The target was bacterial dihydrofolate reductase.

Target sequence: MQALSLIVAHADNRVIGHNNQLPWHLPEDLKRFKQLTMGHHIIMGRKTYESLGRLLPGRTTVIVTRDTEYTVEGAKVVHSLPQALAACAGDEEPFLIGGAEMYAQGLPYVTRLYITRVYAHVGGDAFFPEIEMHEWELVSEEGHTSENGLHYSDMVYQRR

Starting minibinder sequence: MEKILKELKKAVKEYGLDTKENLKKVKKELEKEYKKAIEVLKNGPKNYSYVFTIKLKDKDGKPYLVYVQINKADLKAKIEIEPLD

Backbone model:
């Protein structure tokens, strides 16, 4: 079946961003993100791409935007989530990487969640949507403490 | 709060960001956040942190992001500074 994975790091209150920036310093999560996504398509909204400011090596960037004149050399620009999935043909595990609107739109298509839950209070203006826990089976959970004392868990869910 | 402010100013100086304007800004932002941070941590889970950020610019206008993380375990701050690309 069509596989789509979602990867996100969110705070205890589901915050994922503040003023287009990550609201915490967690380099361990960036390493995990790279390891999981390497060799795959990464699907994102235009705002998320512009926050990254560059193409990530070893991944195929797919940008979803309603702007029909928007282009990025070296990326696939599409105008809907179904078009993004079609652009990922041949990839065994494309990744939806944000932001908040793309997570909400894409969640019905997702079969696997990679969630980093950050145990912190963070002010923010972008949130990960609430999920229906009965639809998801927790496959693994590993607790960690970052070098700077930030507690977090790497959680993997599979759609039931 | 005074210990955290001292550490914050030290970190800002180590990055060459210790202009008069930036030092005033970091003090103002810490004063704004500190009371809420302590209240949130007091009422929060055991393994918890309060995190906020401060945007600074160097003398050439290059932006930096300062992360201030206050950990419940010891109420001390960890400071990380990164250039904004």
């Amino acid at each position: 079946m069509q596989a789509l994975s979602l990867i996100v790091a969110h705070a205890d209150n589901r915050v994922i961003g503040h003023n287009n920036q990550l609201p915490w310093h967690l380099p361990e999560d960036l390493k995990r993100f790279k390891q999981l996504t390497m060799g795959h398509h990464i699907i994102m909204g235009r705002k998320t791409y512009e926050s990254l400011g560059r193409l990530l090596p070893g991944r195929t960037t797919v940008i979803v935007t309603r702007d029909t004149e928007y282009t990025v050399e070296g990326a696939k620009v599409v105008h809907s989530l179904p078009q993004a999935l079609a652009a990922c043909a041949g990839d065994e595990e494309p990744f939806l990487i944000g932001g908040a609107e793309m997570y909400a739109q894409g969640l019905p298509y997702v079969t696997r969640l990679y969630i980093t839950r950050v145990y912190a209070h963070v002010g923010g203006d972008a949130f990960f949507p609430e999920i229906e826990m009965h639809e998801w089976e927790l496959v693994s959970e590993e607790g960690h403490t970052s070098e700077n004392g930030l507690h977090y868990s790497d959680m993997v869910y599979q759609r039931r | 709060m005074e210990k955290i402010l001292k550490e914050l100013k030290k970190a800002v100086k180590e990055y060459g960001l210790d202009t008069k304007e930036n030092l005033k800004k970091v003090k103002k932002e810490l004063e704004k956040e500190y009371k809420k941070a302590i209240e949130v941590l007091k009422n929060g889970p055991k393994n918890y942190s309060y995190v906020f950020t401060i945007k600074l610019k160097d003398k050439d206008g290059k932006p930096y992001l300062v992360y201030v993380q206050i950990n419940k375990a010891d109420l001390k701050a960890k400071i990380e500074i990164e250039p904004l690309d």

All structures were computed rather than measured, so every effect on binding reported here is a prediction.

## Mutant 1: K6E

Binder K6, in the first helix, had no stable contact with the target. The mutant scored about level with the starting design, which remained the running best. E6 made no stable contact either, which probably explains why the charge reversal mattered little.

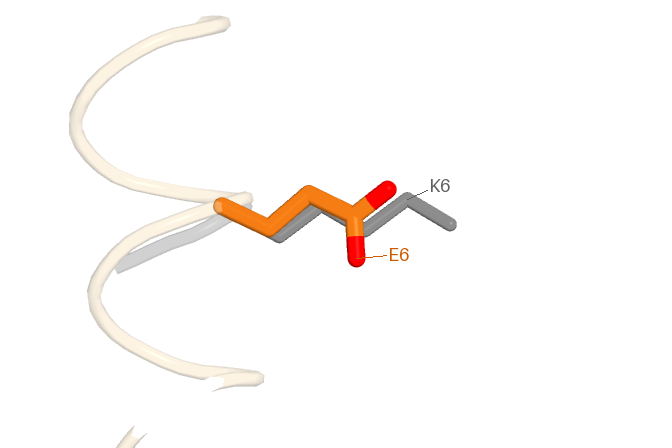
K6E, with no target residue near enough to draw; close-ups show old side chains in gray, new ones in orange and target residues in blue. In every panel, a dashed line is a polar contact in that particular model; the text goes by what most predictions agree on, which may be fewer bonds.

## Mutant 2: Y67T+Q69D+K78I+E80P

In the binder's second strand, Y67 lay against target P23, W24 and H25, while Q69 hydrogen-bonded to target N148 and touched L150. In the third, K78 and E80 met target N148 and H25, respectively. The predicted loss was large, and the mutant was dropped. It could not be placed reliably on the target. Proline may have disrupted the strand, but no single change could be blamed.

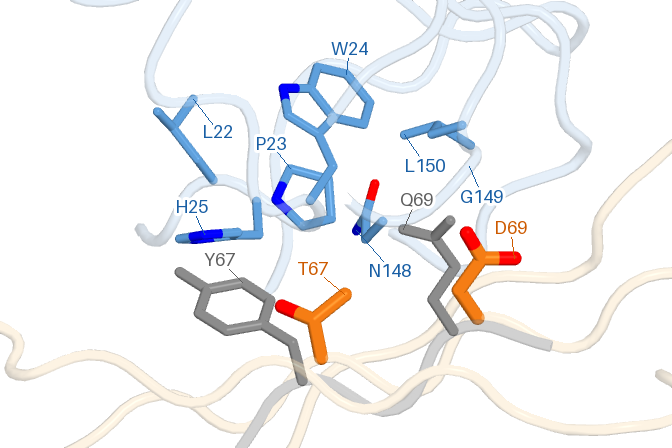
Y67T and Q69D near target L22–H25 and N148–L150.

## Mutant 3: Q69R

Binder Q69 hydrogen-bonded to target N148, including its backbone, and rested against L150. Replacing it alone gave a far poorer predicted binder. R69 touched target G149 and L150 but kept only the backbone bond to N148. Binder S49 and N71 lost bonds to target Y119 and N148, while V51 and T53 gained bonds to target G123 and H18. The longer, charged side chain may have shifted the fit.

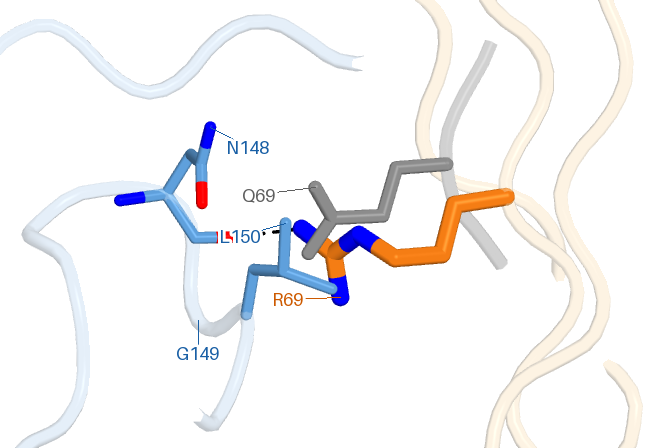
Q69R beside target N148, G149 and L150.

## Mutant 4: Y48Q+Y67D+E80R+E82H

Binder loop residue Y48 contacted target D12 and Y119–H121, Y67 covered target P23–H25, and E80 and E82 met target H25, the latter through a hydrogen bond. This mutant underperformed the running best in silico. Q48 made only a hydrogen bond to target D12, D67 touched only P23, R80 stayed against H25, and H82 merely grazed Q21. Losing two broad aromatic surfaces was a plausible cause, though neither was isolated.

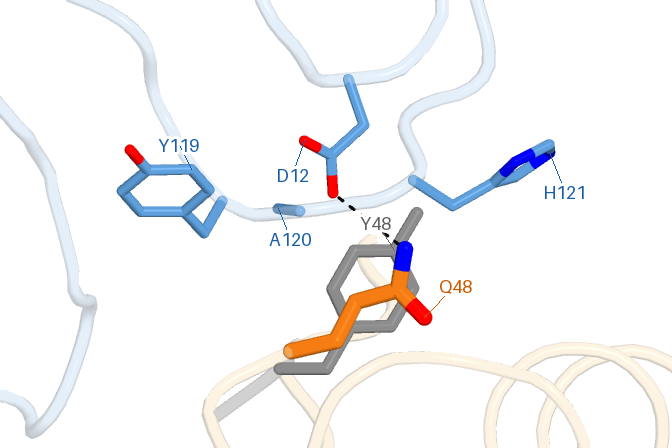
Y48Q near target D12, Y119, A120 and H121.

## Mutant 5: K78W+P83Q

In the binder's third strand, K78 touched target N148, and P83 had no lasting target contact. The pair brought a predicted gain and became the running best. W78 reached both target H25 and N148, while Q83 stayed clear of the interface. The broad indole ring may have covered the two loops better, although an indirect benefit from removing the proline could not be excluded.

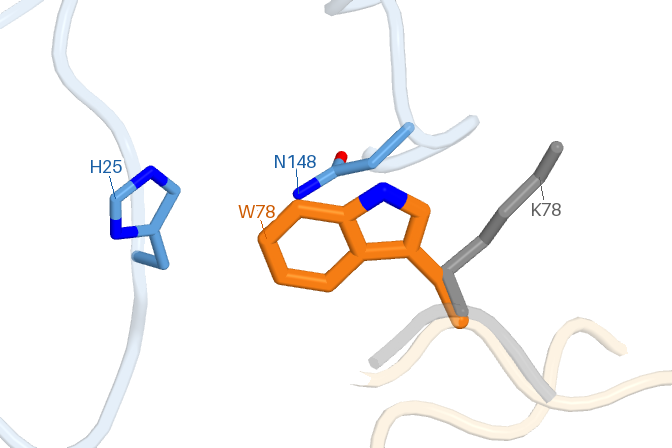
K78W beside target H25 and N148.

## Mutant 6: Q69H+L84E

Binder Q69 held its hydrogen bonds to target N148, and L84, near the binder's C-terminus, leaned on target Q21. The mutant scored below the running best. H69 kept contact with target L150 but bonded to the backbone of H25 instead of N148, and E84 hydrogen-bonded to target Q21. These new bonds apparently did not make up for those surrendered.

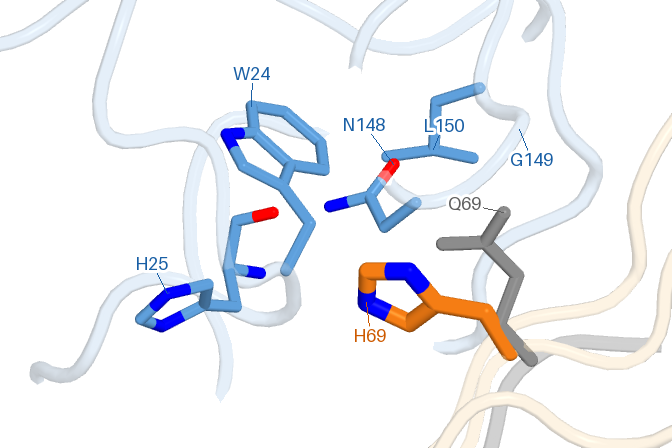
Q69H among target W24, H25 and N148–L150.

## Mutant 7: E80F

Binder E80, in the third strand, lay against target H25. The phenylalanine mutant was a better predicted binder and was carried forward. F80 kept that contact and binder V51 gained one with target V122, although binder E82 lost its hydrogen bond to H25. A ring probably suited the target's imidazole better than a carboxylate, which is costly to strip of water.

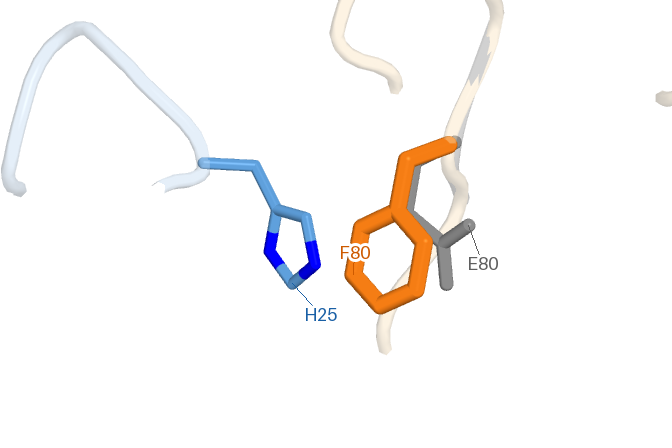
E80F beside target H25.

## Mutant 8: K55I+W78L

Binder K55, in the first strand, made no persistent target contact, whereas W78 spanned target H25 and N148. A predicted loss followed, and neither change was kept. I55 made no persistent contact, L78 reached only target N148, and binder N71 lost contact with target G149. The smaller side chain at 78 was the likelier cause, though it was not tested alone.

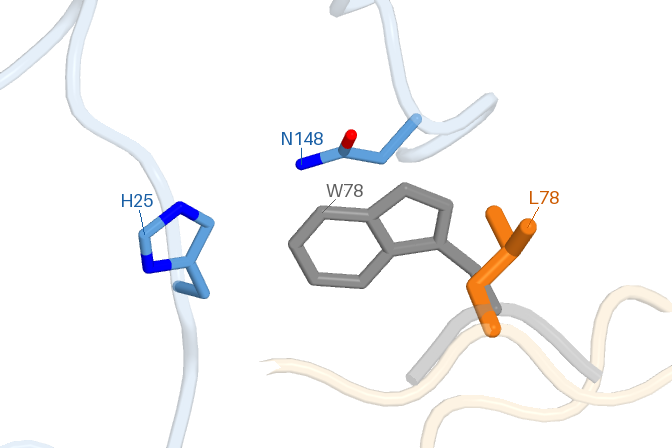
W78L beside target H25 and N148.

## Mutant 9: Y67I

In the running best, binder Y67 hydrogen-bonded to the backbone of target L22 and sat against P23 and W24. The mutant outperformed that design in silico and replaced it. I67 gave up the bond but kept both nonpolar contacts. Binder T53 gained a bond to target H18 and contact with P23, while binder W78 left target H25 and bonded to the N148 backbone. Compact, strand-favoring isoleucine may have let the sheet settle more snugly.

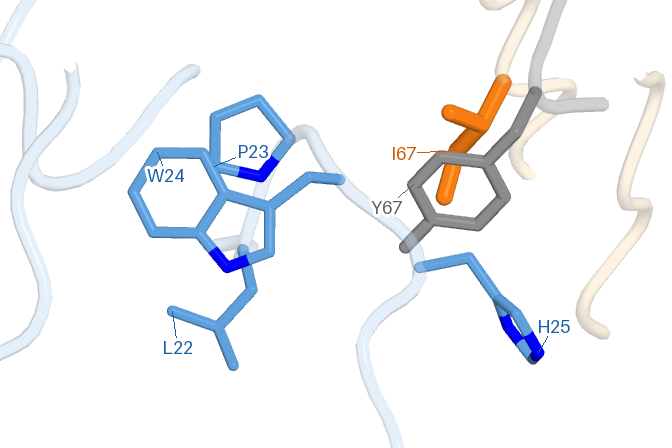
Y67I against target L22, P23, W24 and H25.

## Mutant 10: N71D

Binder N71, in the second strand, hydrogen-bonded to the backbone of target N148 and touched G149. Predicted binding was essentially unchanged, and the running best stood. D71 only brushed those two residues, suggesting that the lost bond had contributed little.

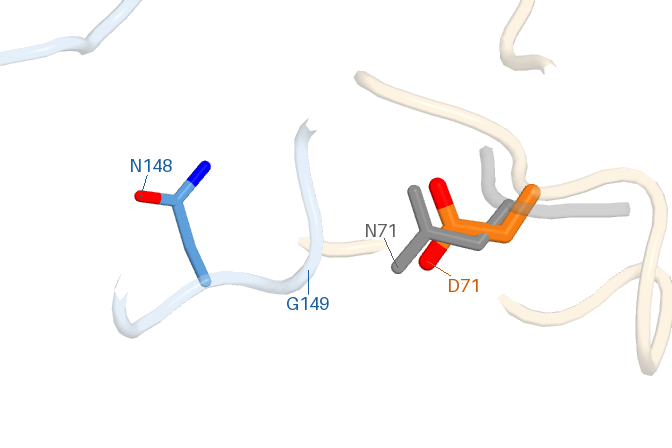
N71D near target N148 and G149.

## Mutant 11: N47D+V51I+K55I+L65N

Binder V51, in the first strand, formed backbone hydrogen bonds with target H121 and G123 and contacted V122. Binder N47 touched target H151, L65 skimmed target Q21 and L22, and K55 had no stable partner. The mutant scored above the running best, and all four changes were retained. I51 kept those interactions and also reached target A120. D47 and N65 matched their predecessors' contacts, and I55 lightly touched target N19. Fuller nonpolar packing at 51 may have helped, but the credit could not be divided.

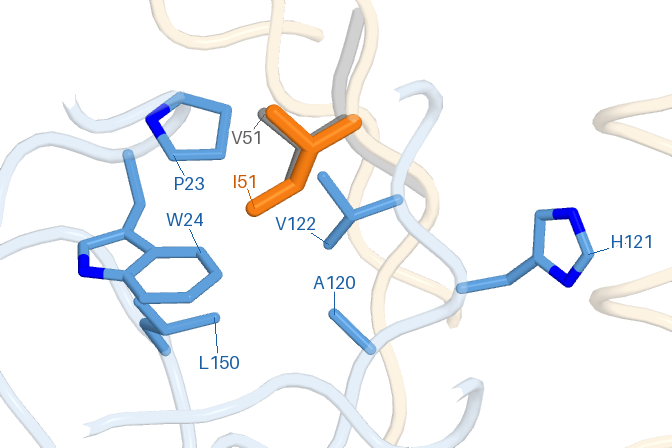
V51I near target P23, W24, A120–V122 and L150.

## Mutant 12: I51F

Binder I51 sat against target A120 and V122, with its backbone paired to target H121 and G123. The mutant scored far below the running best. F51 retained these interactions and added target W24 and L150, but binder Q69 lost contact with L150. The ring was probably too bulky and crowded its neighbor, despite touching more of the target.

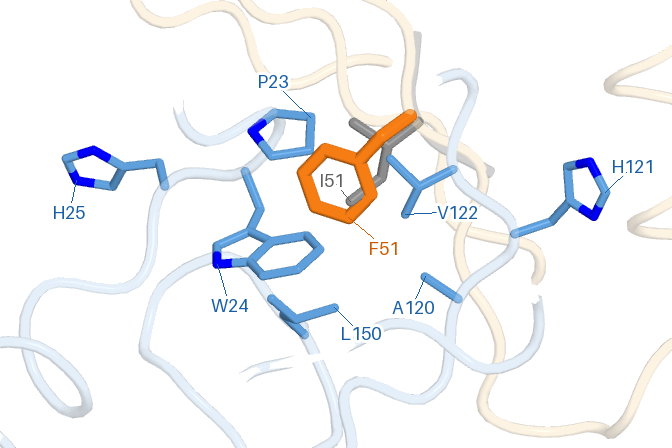
I51F among target P23–H25, A120–V122 and L150.

## Mutant 13: T53V+Q69T

Binder T53 hydrogen-bonded to target H18 and touched P23, while Q69 bonded to target N148 and met L150. The result was a poorer predicted binder. V53, lacking a hydroxyl, kept only the contact with target P23, and the shorter T69 scarcely reached target N148 or L150. Binder Y48 also lost a bond to the target H121 backbone. The missing hydrogen bonds probably mattered, though the changes were not separated.

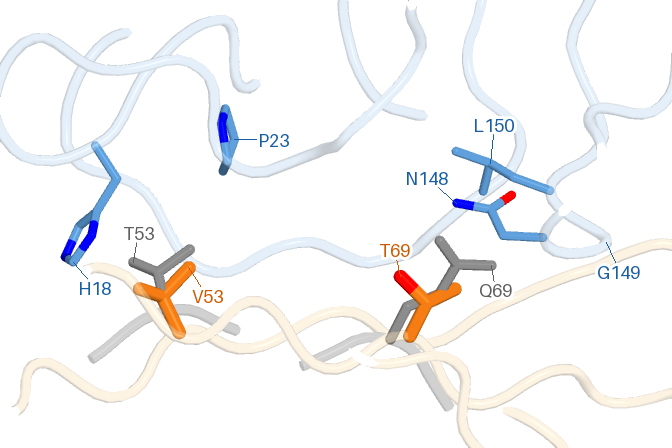
Q69T and T53V near target H18, P23 and N148–L150.

## Mutant 14: F80H

Binder F80 lay against target H25 and N148. Histidine performed about equally in silico and was not adopted. H80 touched and hydrogen-bonded to target H25, while binder Q69 and W78 each lost a bond to target N148. Either ring seemed to suit H25, and the new bond may have offset the losses.

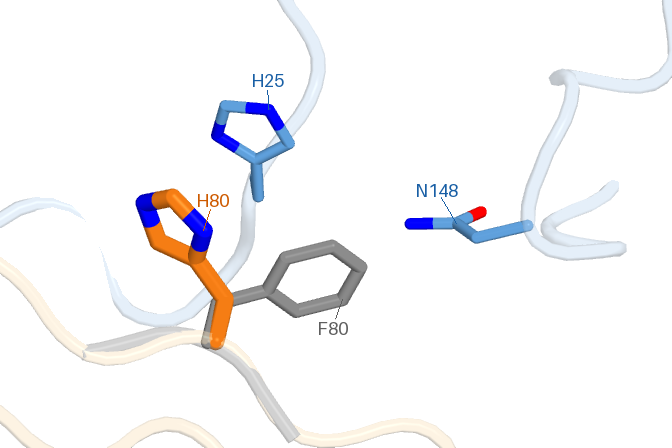
F80H beside target H25 and N148.

## Mutant 15: S49E+I51N+I55S+F80H

Binder S49 made backbone bonds with target Y119 and H121, and I51 contacted target A120 and V122. Binder I55 grazed target N19, and F80 met target H25 and N148. Together the changes caused a large predicted loss. E49 reached target L150 but lost the Y119 bond, and N51 lost target A120. S55 and H80 bonded to target N19 and H25, respectively, while binder T53 lost both its contacts. Since F80H alone had been neutral, the first-strand changes were the likelier cause, perhaps by putting polar groups on a nonpolar patch.

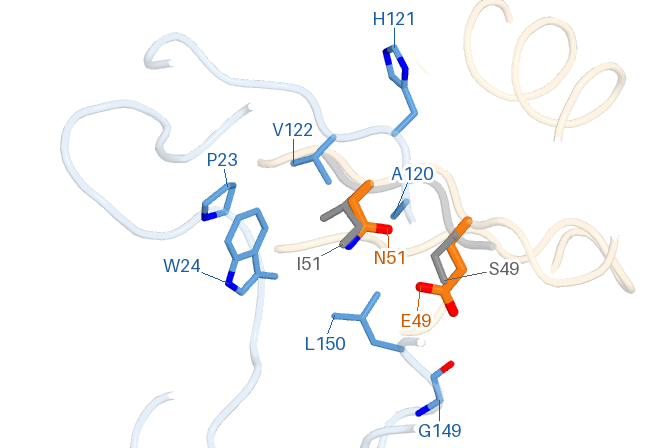
I51N and S49E near target P23, W24, A120–V122, G149 and L150.

## Mutant 16: L84Y

Binder L84 rested on target Q21. There was no clear predicted gain or loss, and leucine was kept. Y84 made the same contact, binder E82 regained its bond to target H25, and binder T53 lost target H18 and P23. These shifts may have roughly canceled.

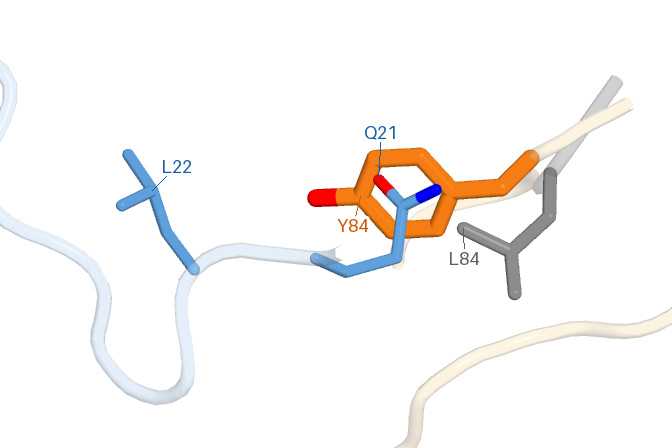
L84Y beside target Q21 and L22.

## Final design and target preferences

The overall best was mutant 11, which carried N47D+V51I+K55I+L65N+Y67I+K78W+E80F+P83Q. It scored far above the starting design, and its interface was modeled with confidence.

Final sequence: MEKILKELKKAVKEYGLDTKENLKKVKKELEKEYKKAIEVLKNGPKDYSYIFTIILKDKDGKPYNVIVQINKADLKAWIFIEQLD

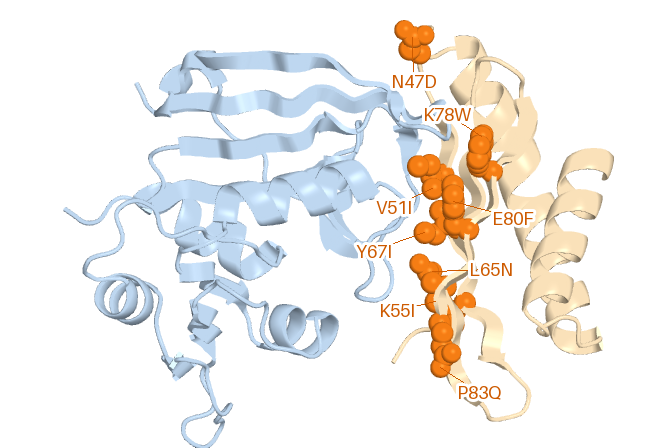
The final complex, with the target in pale blue, the binder in pale orange and side chains that differ from the start as orange spheres.

The predictions favored a binder whose first strand paired, through positions 49 and 51, with the backbone of target Y119, H121 and G123. Binder Y48 covered target D12 and Y119–H121 alongside this pairing, and T53 bonded to target H18, though neither was changed alone. A branched aliphatic residue suited binder position 51, and isoleucine suited 67, against target P23 and W24. Glutamine at 69, bonded to target N148, appeared important, since every mutant replacing it scored lower. Rings were favored near target H25 and N148, with tryptophan at binder position 78 and phenylalanine or histidine at 80. Binder positions 6, 71 and 84 tolerated the single changes tried.

The predictions argued most directly against phenylalanine at 51 and arginine at 69. With less certainty, because the changes came in groups, they also disfavored polar replacements at 48, 49, 51 and 67, smaller aliphatic residues at 78, and proline at 80.